The target is replication factor A protein 3 from Pezizomycotina.

Target sequence: MADQTPRINAPLLEQFTHQTVRILGKVTQLRGEQATIDASGNINLHLNRDSHLTLNNAVEVIGKVNQDLSVRVLSSTDFGSNIDFTAADAVVDVTHRYKEIFYGED

Starting nanobody, numbered sequentially rather than by an antibody scheme: QVQLQESGGGLVQAGGSLRLSCAASGSTVSPLIMGWYRQAPGKEREFVAAILIFGIANYADSVKGRFTISRDNAKNTVYLQMNSLKPEDTAVYYCAVVVLEGEPTLYWGQGTQVTVSS

In silico complex, binder last:
């Protein structure tokens, strides 16, 4: 069994409250220890001191989904400015549709 | 229609290395997912590793630290570098890809034999 952390985007947040998830999105706002990313919708992030986000870059966050659908960031990885977000949205769909292919489940 | 061409299999002694390649042709876009799967005689096919179009990879626990998956999007080719091979790695290794041209579609290769002798 491989990595079980589900990859989601904004439309899926309600289904994953209180769970740890992976989200790839574009940083659209940075303000102190809060940020907003766009992953087929806006997601509010609560950053930690180790988070390093860059405005207008893609970032993958691992974090816990709060009841208000914000995400408390556990870790982040900068993916730069050359991410095709149409492909990123398709990846969310296909990794859930073909779980055995990427995650090795079922 | 996407076609997959696997190569790099063979016979190797335990502790050795092999590098598998799989080229996807017949598509104008890079696959969203490319991966490697294996089937030993008398067993079900199992997940080995997969890599997303963005280079994010996932590995089965049994191969972490020994195998590395990578992809070249310009060539639509996925690689599996297999180090520290063990006899239990003996299997037919299948390449698979998911391509989005309209609907997401899964394509499988025909497999390449890897045999690790003790």
């Amino acid at each position: 069994m491989a990595d079980q952390t589900p990859r989601i985007n904004a439309p899926l947040l309600e289904q994953f409250t209180h769970q740890t998830v992976r989200i790839l999105g574009k940083v659209t706002q940075l303000r102190g220890e809060q940020a907003t990313i766009d992953a087929s919708g806006n997601i509010n992030l609560h950053l930690n001191r180790d988070s390093h986000l860059t405005l207008n870059n893609a970032v993958e966050v691992i974090g816990k989904v709060n009841q208000d659908l914000s995400v408390r960031v556990l870790s982040s990885t900068d993916f730069g400015s050359n991410i095709d977000f149409t492909a990123a949205d398709a990846v969310v769909d296909v990794t859930h549709r073909y779980k055995e292919i990427f995650y090795g489940e079922d | 229609q996407v076609q997959l061409q696997e190569s790099g299999g063979g016979l190797v002694q335990a502790g050795g290395s092999l590098r598998l390649s799989c080229a996807a042709s017949g598509s104008t876009v890079s696959p969203l997912i490319m991966g490697w799967y294996r089937q030993a005689p008398g067993k079900e096919r199992e997940f080995v590793a997969a890599i997303l179009i963005f280079g994010i990879a996932n590995y089965a626990d049994s191969v972490k630290g020994r195998f590395t998956i990578s992809r070249d999007n310009a060539k639509n080719t996925v690689y599996l570098q297999m180090n520290s091979l063990k006899p239990e790695d003996t299997a037919v290794y299948y390449c698979a890809v998911v391509v989005l041209e309209g609907e997401p579609t899964l394509y499988w290769g025909q497999g390449t034999q890897v045999t690790v002798s003790s």

All structures and binding outcomes here are computed predictions, not measurements.

What does F54L+L106I do to the starting nanobody, whose F54 rests on target L24, I83, A87 and A88, and whose L106 meets target Y98 and I101?

Result: Computed binding goes down sharply, and the starting design remains the current lead. No reliable complex emerges, so neither mutation can be singled out.

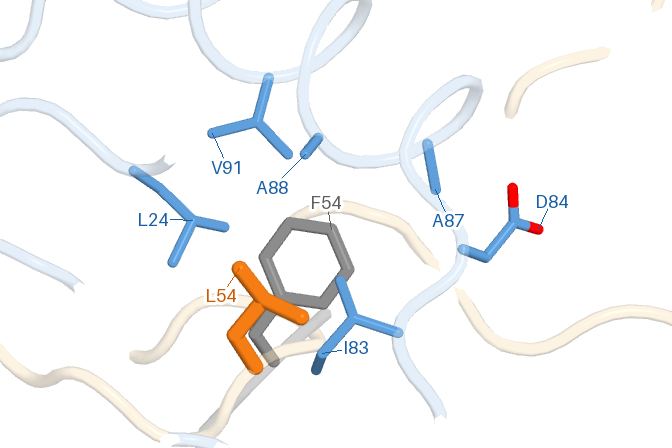
F54L near target L24, I83 and A88, with the old side chain gray, the new one orange and target residues blue. Throughout, dashed lines are the polar contacts of just the one model drawn; the description keeps to bonds found in a majority of the models.

How does F54L+N58D fare, given that binder N58 touches target A2 and F102 and hydrogen-bonds to the backbone of D3 and F102?

Result: The pair is predicted to be neutral and is not kept. The nanobody shifts, L54 retains only target I83 and A88, and D58 forms salt bridges with target R7 and R22. These may offset the lost packing.

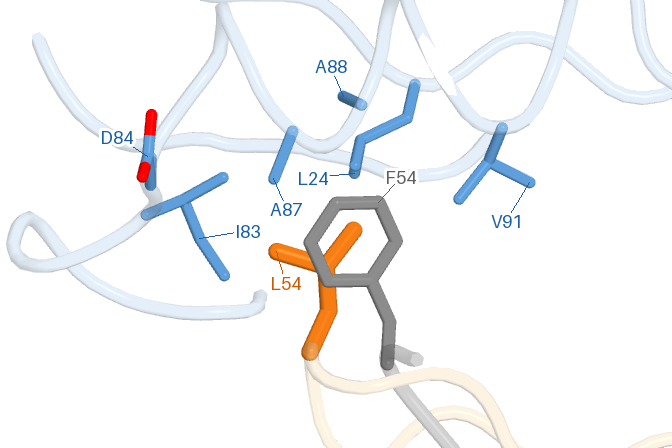
F54L beside target L24, I83, A87 and A88.

What follows from N58Q+Y59E, which lengthens that asparagine and replaces a tyrosine grazing target A2?

Result: Computed binding is about unchanged, so the current lead stays. In a shifted complex, Q58 hydrogen-bonds to target R7, perhaps compensating for the lost backbone bonds. E59 makes no lasting contact.

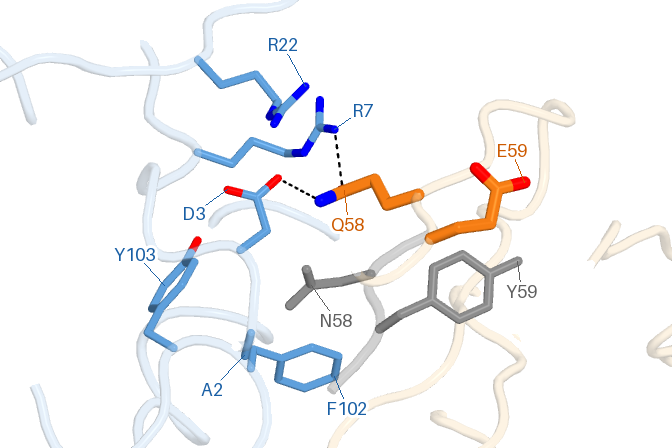
N58Q+Y59E near target A2, D3, R7 and F102.

Binder P104 lies against target V94 and R97, and its backbone hydrogen-bonds to Y98. What happens when it changes along with F54 in F54R+P104Q?

Result: A large predicted loss follows, with no dependable binding arrangement. Charged arginine plausibly suits the nonpolar patch around target L24 poorly, though its effect is not isolated.

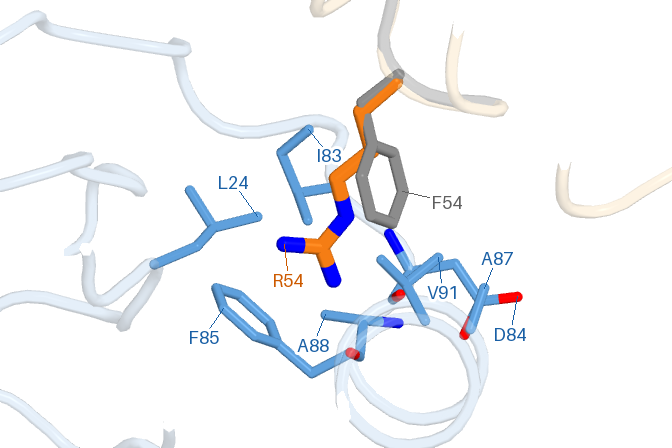
F54R overlaid on the earlier design's pose, near target L24, I83 and A88.

In CDR3, V98 contacts target V94 and Y98, while T105 only brushes that tyrosine. What does V98I+T105H do?

Result: The modelled interaction gets stronger, and this mutant becomes the current lead. I98 also reaches target I101, while H105 has no steady partner. Binder D61 gains a backbone hydrogen bond to target M1, and binder P104 loses its own to target Y98. Isoleucine's extra carbon may improve packing, but the gain belongs to the pair.

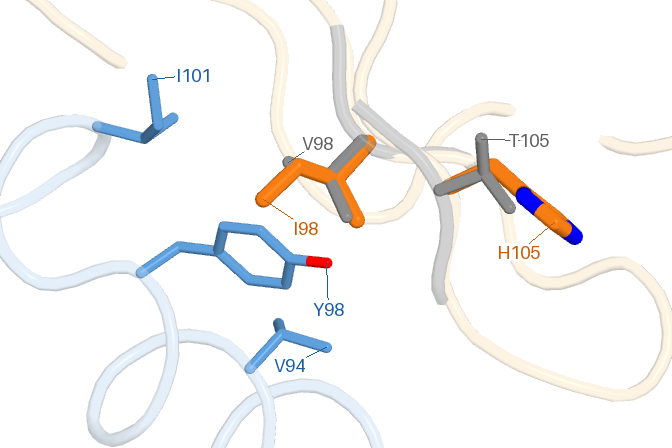
V98I+T105H facing target V94, Y98 and I101.

Binder F54 now touches target L24, I83 and A88, and binder Y59 skims target M1, A2 and D3. How does F54H+Y59R compare?

Result: It is predicted to be deleterious. H54 keeps only target L24, while R59 remains peripheral. The smaller, more polar ring probably covers the hydrophobic patch less well.

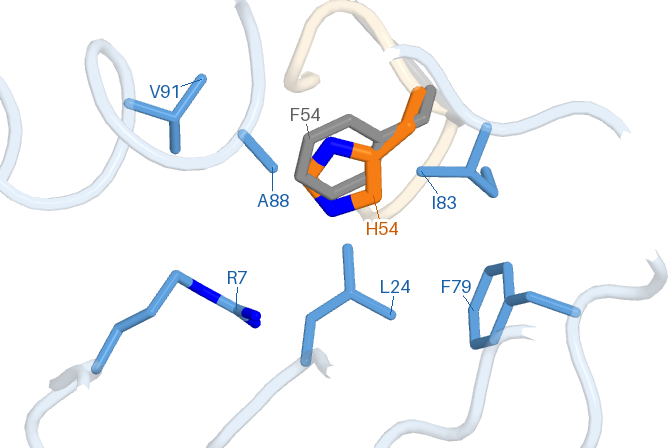
F54H near target L24, I83 and A88.

What about F54Y+I98L+L100E, which alters the same ring, the isoleucine on target V94, Y98 and I101, and a leucine grazing target A90?

Result: Computed binding goes down. Y54 trades target I83 for V91, L98 loses target I101, and E100 sits at the edge of target A90 and V94. Poorer packing or a charge beside nonpolar residues could be responsible.

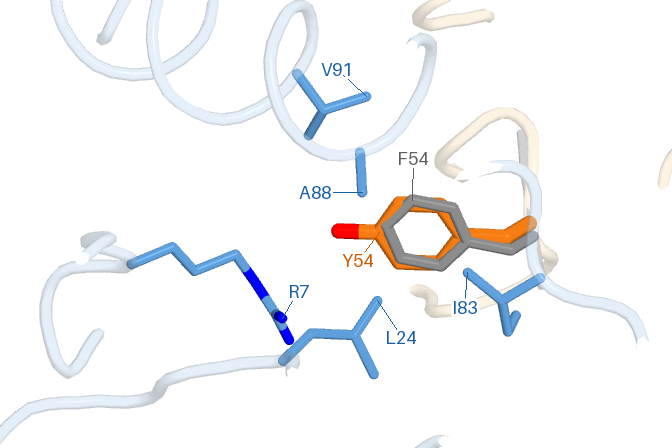
F54Y beside target L24, I83, A88 and V91.

V29, in CDR1, has no stable contact with the target. What is the effect of V29S?

Result: The mutation is predicted to be beneficial and joins the current lead. Serine makes no stable contact either, so the contacts do not explain the gain.

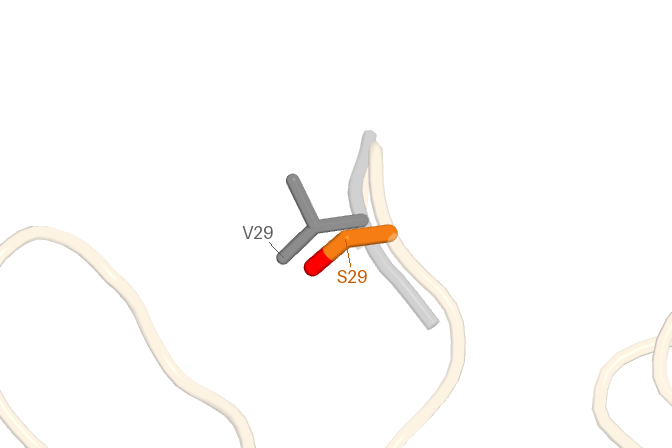
V29S, with no target residue near enough to draw.

How does P104N+L106F fare, replacing the proline on target V94 and R97 and the leucine on target Y98 and I101?

Result: The pair is predicted to be severely damaging, and the nanobody cannot be placed reliably. Phenylalanine may crowd the target surface, or asparagine may alter the loop's shape.

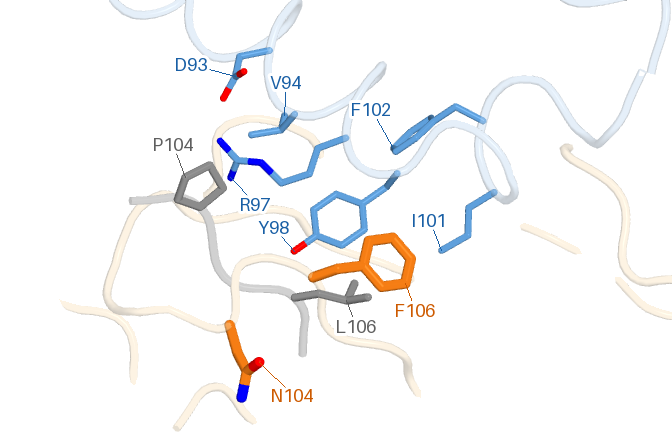
P104N+L106F near target V94, R97, Y98 and I101.

What does F54L do alone, with the current lead's ring resting on target L24, I83, A87 and A88?

Result: The modelled interaction gets much weaker. L54 holds only target A88, and neighbouring binder L52 and I56 lose target R7 and F79, respectively. The ring's broad face apparently helps seat CDR2, and N58D may have masked its removal earlier.

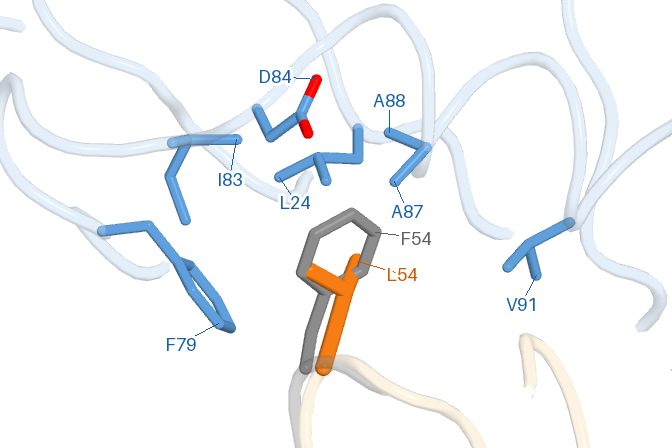
F54L among target L24, F79, I83, A87 and A88.

Consider I56V+Y59W+P104R. The isoleucine meets target R7 and F79, the tyrosine skims the target's N-terminus, and the proline touches target V94 and R97. What happens?

Result: Computed binding goes up, and all three mutations enter the current lead. V56 keeps only target F79, W59 stays peripheral, and R104 has no lasting contact. Binder F54 gains target V91, so CDR2 may settle better, but no single mutation can be credited.

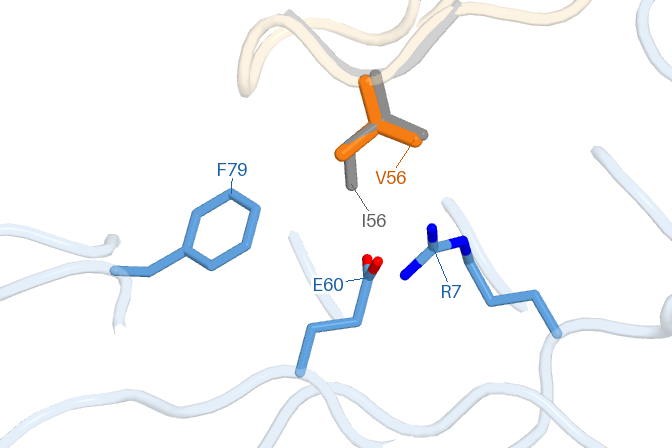
I56V beside target R7, E60 and F79.

Binder L32 lies along target A87, A90, V91 and V94, and binder L100 just reaches A90. What does L32I+L100V bring?

Result: It brings a large predicted loss. I32 keeps the same partners and V100 brushes target A90 and V94. Binder R104 gains target R97 and Y98, while binder D61 loses its hydrogen bond to target M1. These modest changes hardly explain the size of the drop.

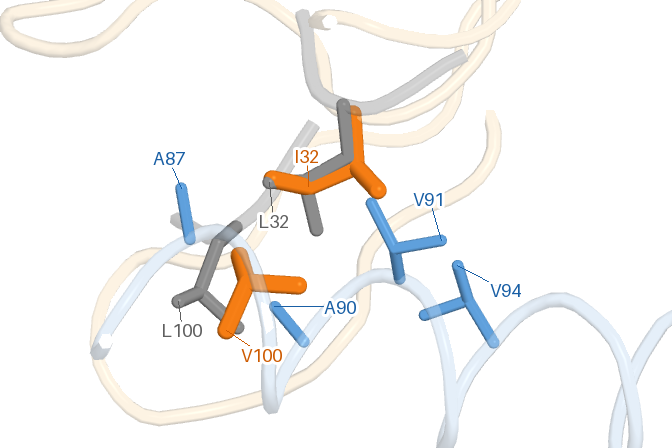
L32I+L100V along target A87, A90, V91 and V94.

What comes of F54W+I98F, enlarging both the ring on the target's L24 patch and the isoleucine on target V94, Y98 and I101?

Result: Computed binding goes down steeply, leaving no trustworthy complex. Either site may lack room for the added bulk.

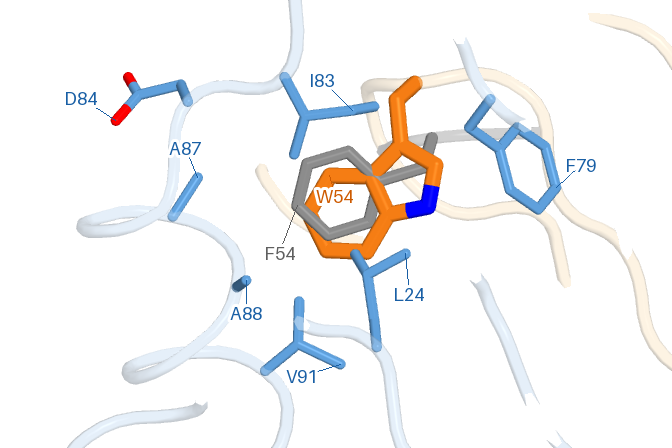
F54W near target L24, I83, A88 and V91.

Binder F54 contacts target L24, I83, A87, A88 and V91, whereas binder V99 has no steady partner. How does F54Y+V99I do?

Result: This mutant is predicted to be advantageous and becomes the current lead. Y54 retains target L24, A88 and V91, I99 stays unengaged, and binder V56 regains target R7. Tyrosine likely preserves the aromatic fit, but it also appeared in a losing mutant, so the source of the gain is uncertain.

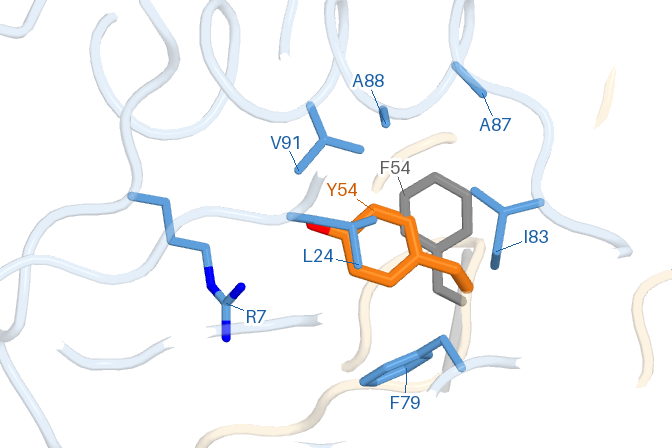
F54Y among target R7, L24, A88 and V91.

What does L32I+L52Q+I53M do? Binder L32 lines the target helix from A87 to V94, L52 touches target R7, V91 and F102, and I53 meets target A87.

Result: The modelled interaction gets far weaker. I32 loses target V94, M53 keeps target A87, and Q52 hydrogen-bonds to target R7 but leaves F102. A polar bond may not repay the lost hydrophobic packing.

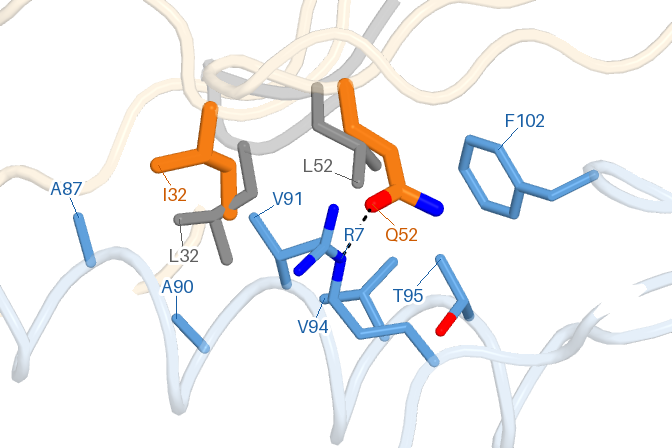
L32I+L52Q near target R7, V91, V94 and F102.

Binder N58 still hydrogen-bonds to the backbone of target D3 and F102. What is the effect of N58F?

Result: It is predicted to be strongly deleterious. F58 lies against target Q4 and F102, the nanobody shifts, and binder F47 loses target F102 and G104. Unlike aspartate or glutamine, phenylalanine offers no substitute polar bond, which probably explains the difference.

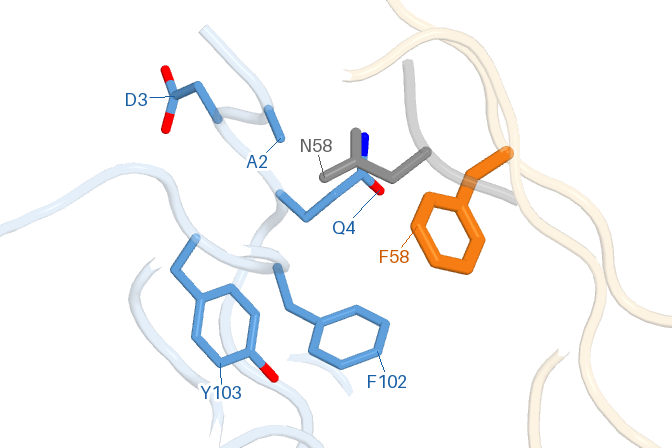
N58F beside target D3, Q4 and F102.

How does A50I+V56T+L106Y fare, where the alanine touches target F102, the valine target R7 and F79, and the leucine target Y98 and I101?

Result: The predicted loss is large, and no credible complex emerges. Crowding at binder positions 50 or 106, or added polarity at 56, could each contribute.

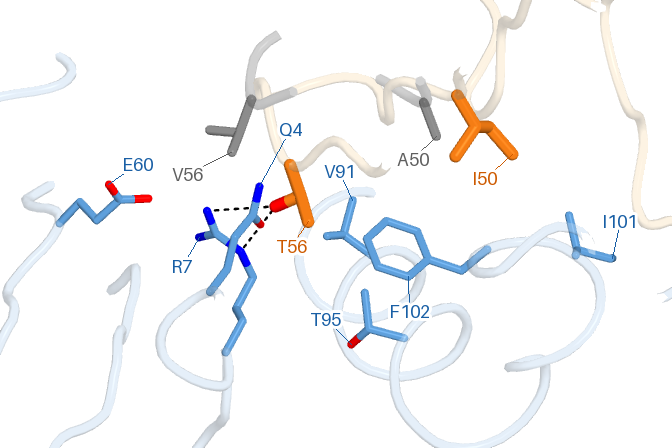
A50I+V56T near target R7, E60 and F102.

The best design carries V29S+F54Y+I56V+Y59W+V98I+V99I+P104R+T105H, and its modelled interaction is far stronger than that of the starting nanobody.

Final sequence: QVQLQESGGGLVQAGGSLRLSCAASGSTSSPLIMGWYRQAPGKEREFVAAILIYGVANWADSVKGRFTISRDNAKNTVYLQMNSLKPEDTAVYYCAVIILEGERHLYWGQGTQVTVSS

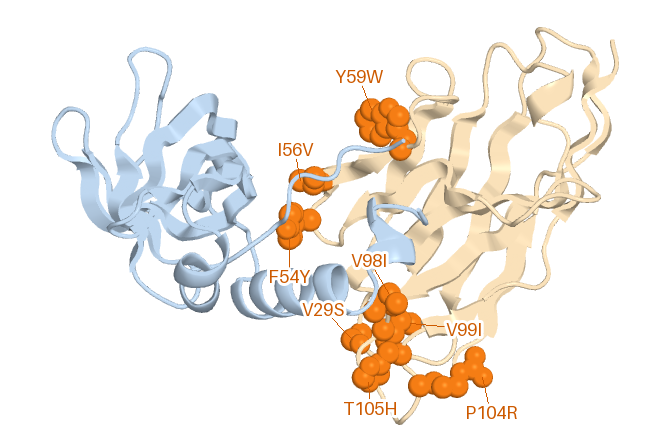
The final complex, with the target pale blue, the nanobody pale orange and mutated side chains as orange spheres.

The predictions favor a binder that covers the target's helical surface from A87 to F102 with closely fitting hydrophobic side chains. Binder L32, I33, L52, I98 and L106 supply medium-sized aliphatic groups, and small A50 sits against target F102. Framework aromatics assist, with Y37 and W108 on target I101 and F47 on target F102. Binder position 54 does best with phenylalanine or tyrosine against target L24 and A88, and 56 accepts valine or isoleucine beside target F79. Position 58 favors a polar side chain that can bond to the target backbone or R7.

The clearest things to avoid are leucine alone at 54 and phenylalanine at 58. Combined mutations also argue, less firmly, against histidine, arginine or tryptophan at 54, isoleucine at 32, glutamine at 52, and more bulk than the final design has at 50, 98 or 106.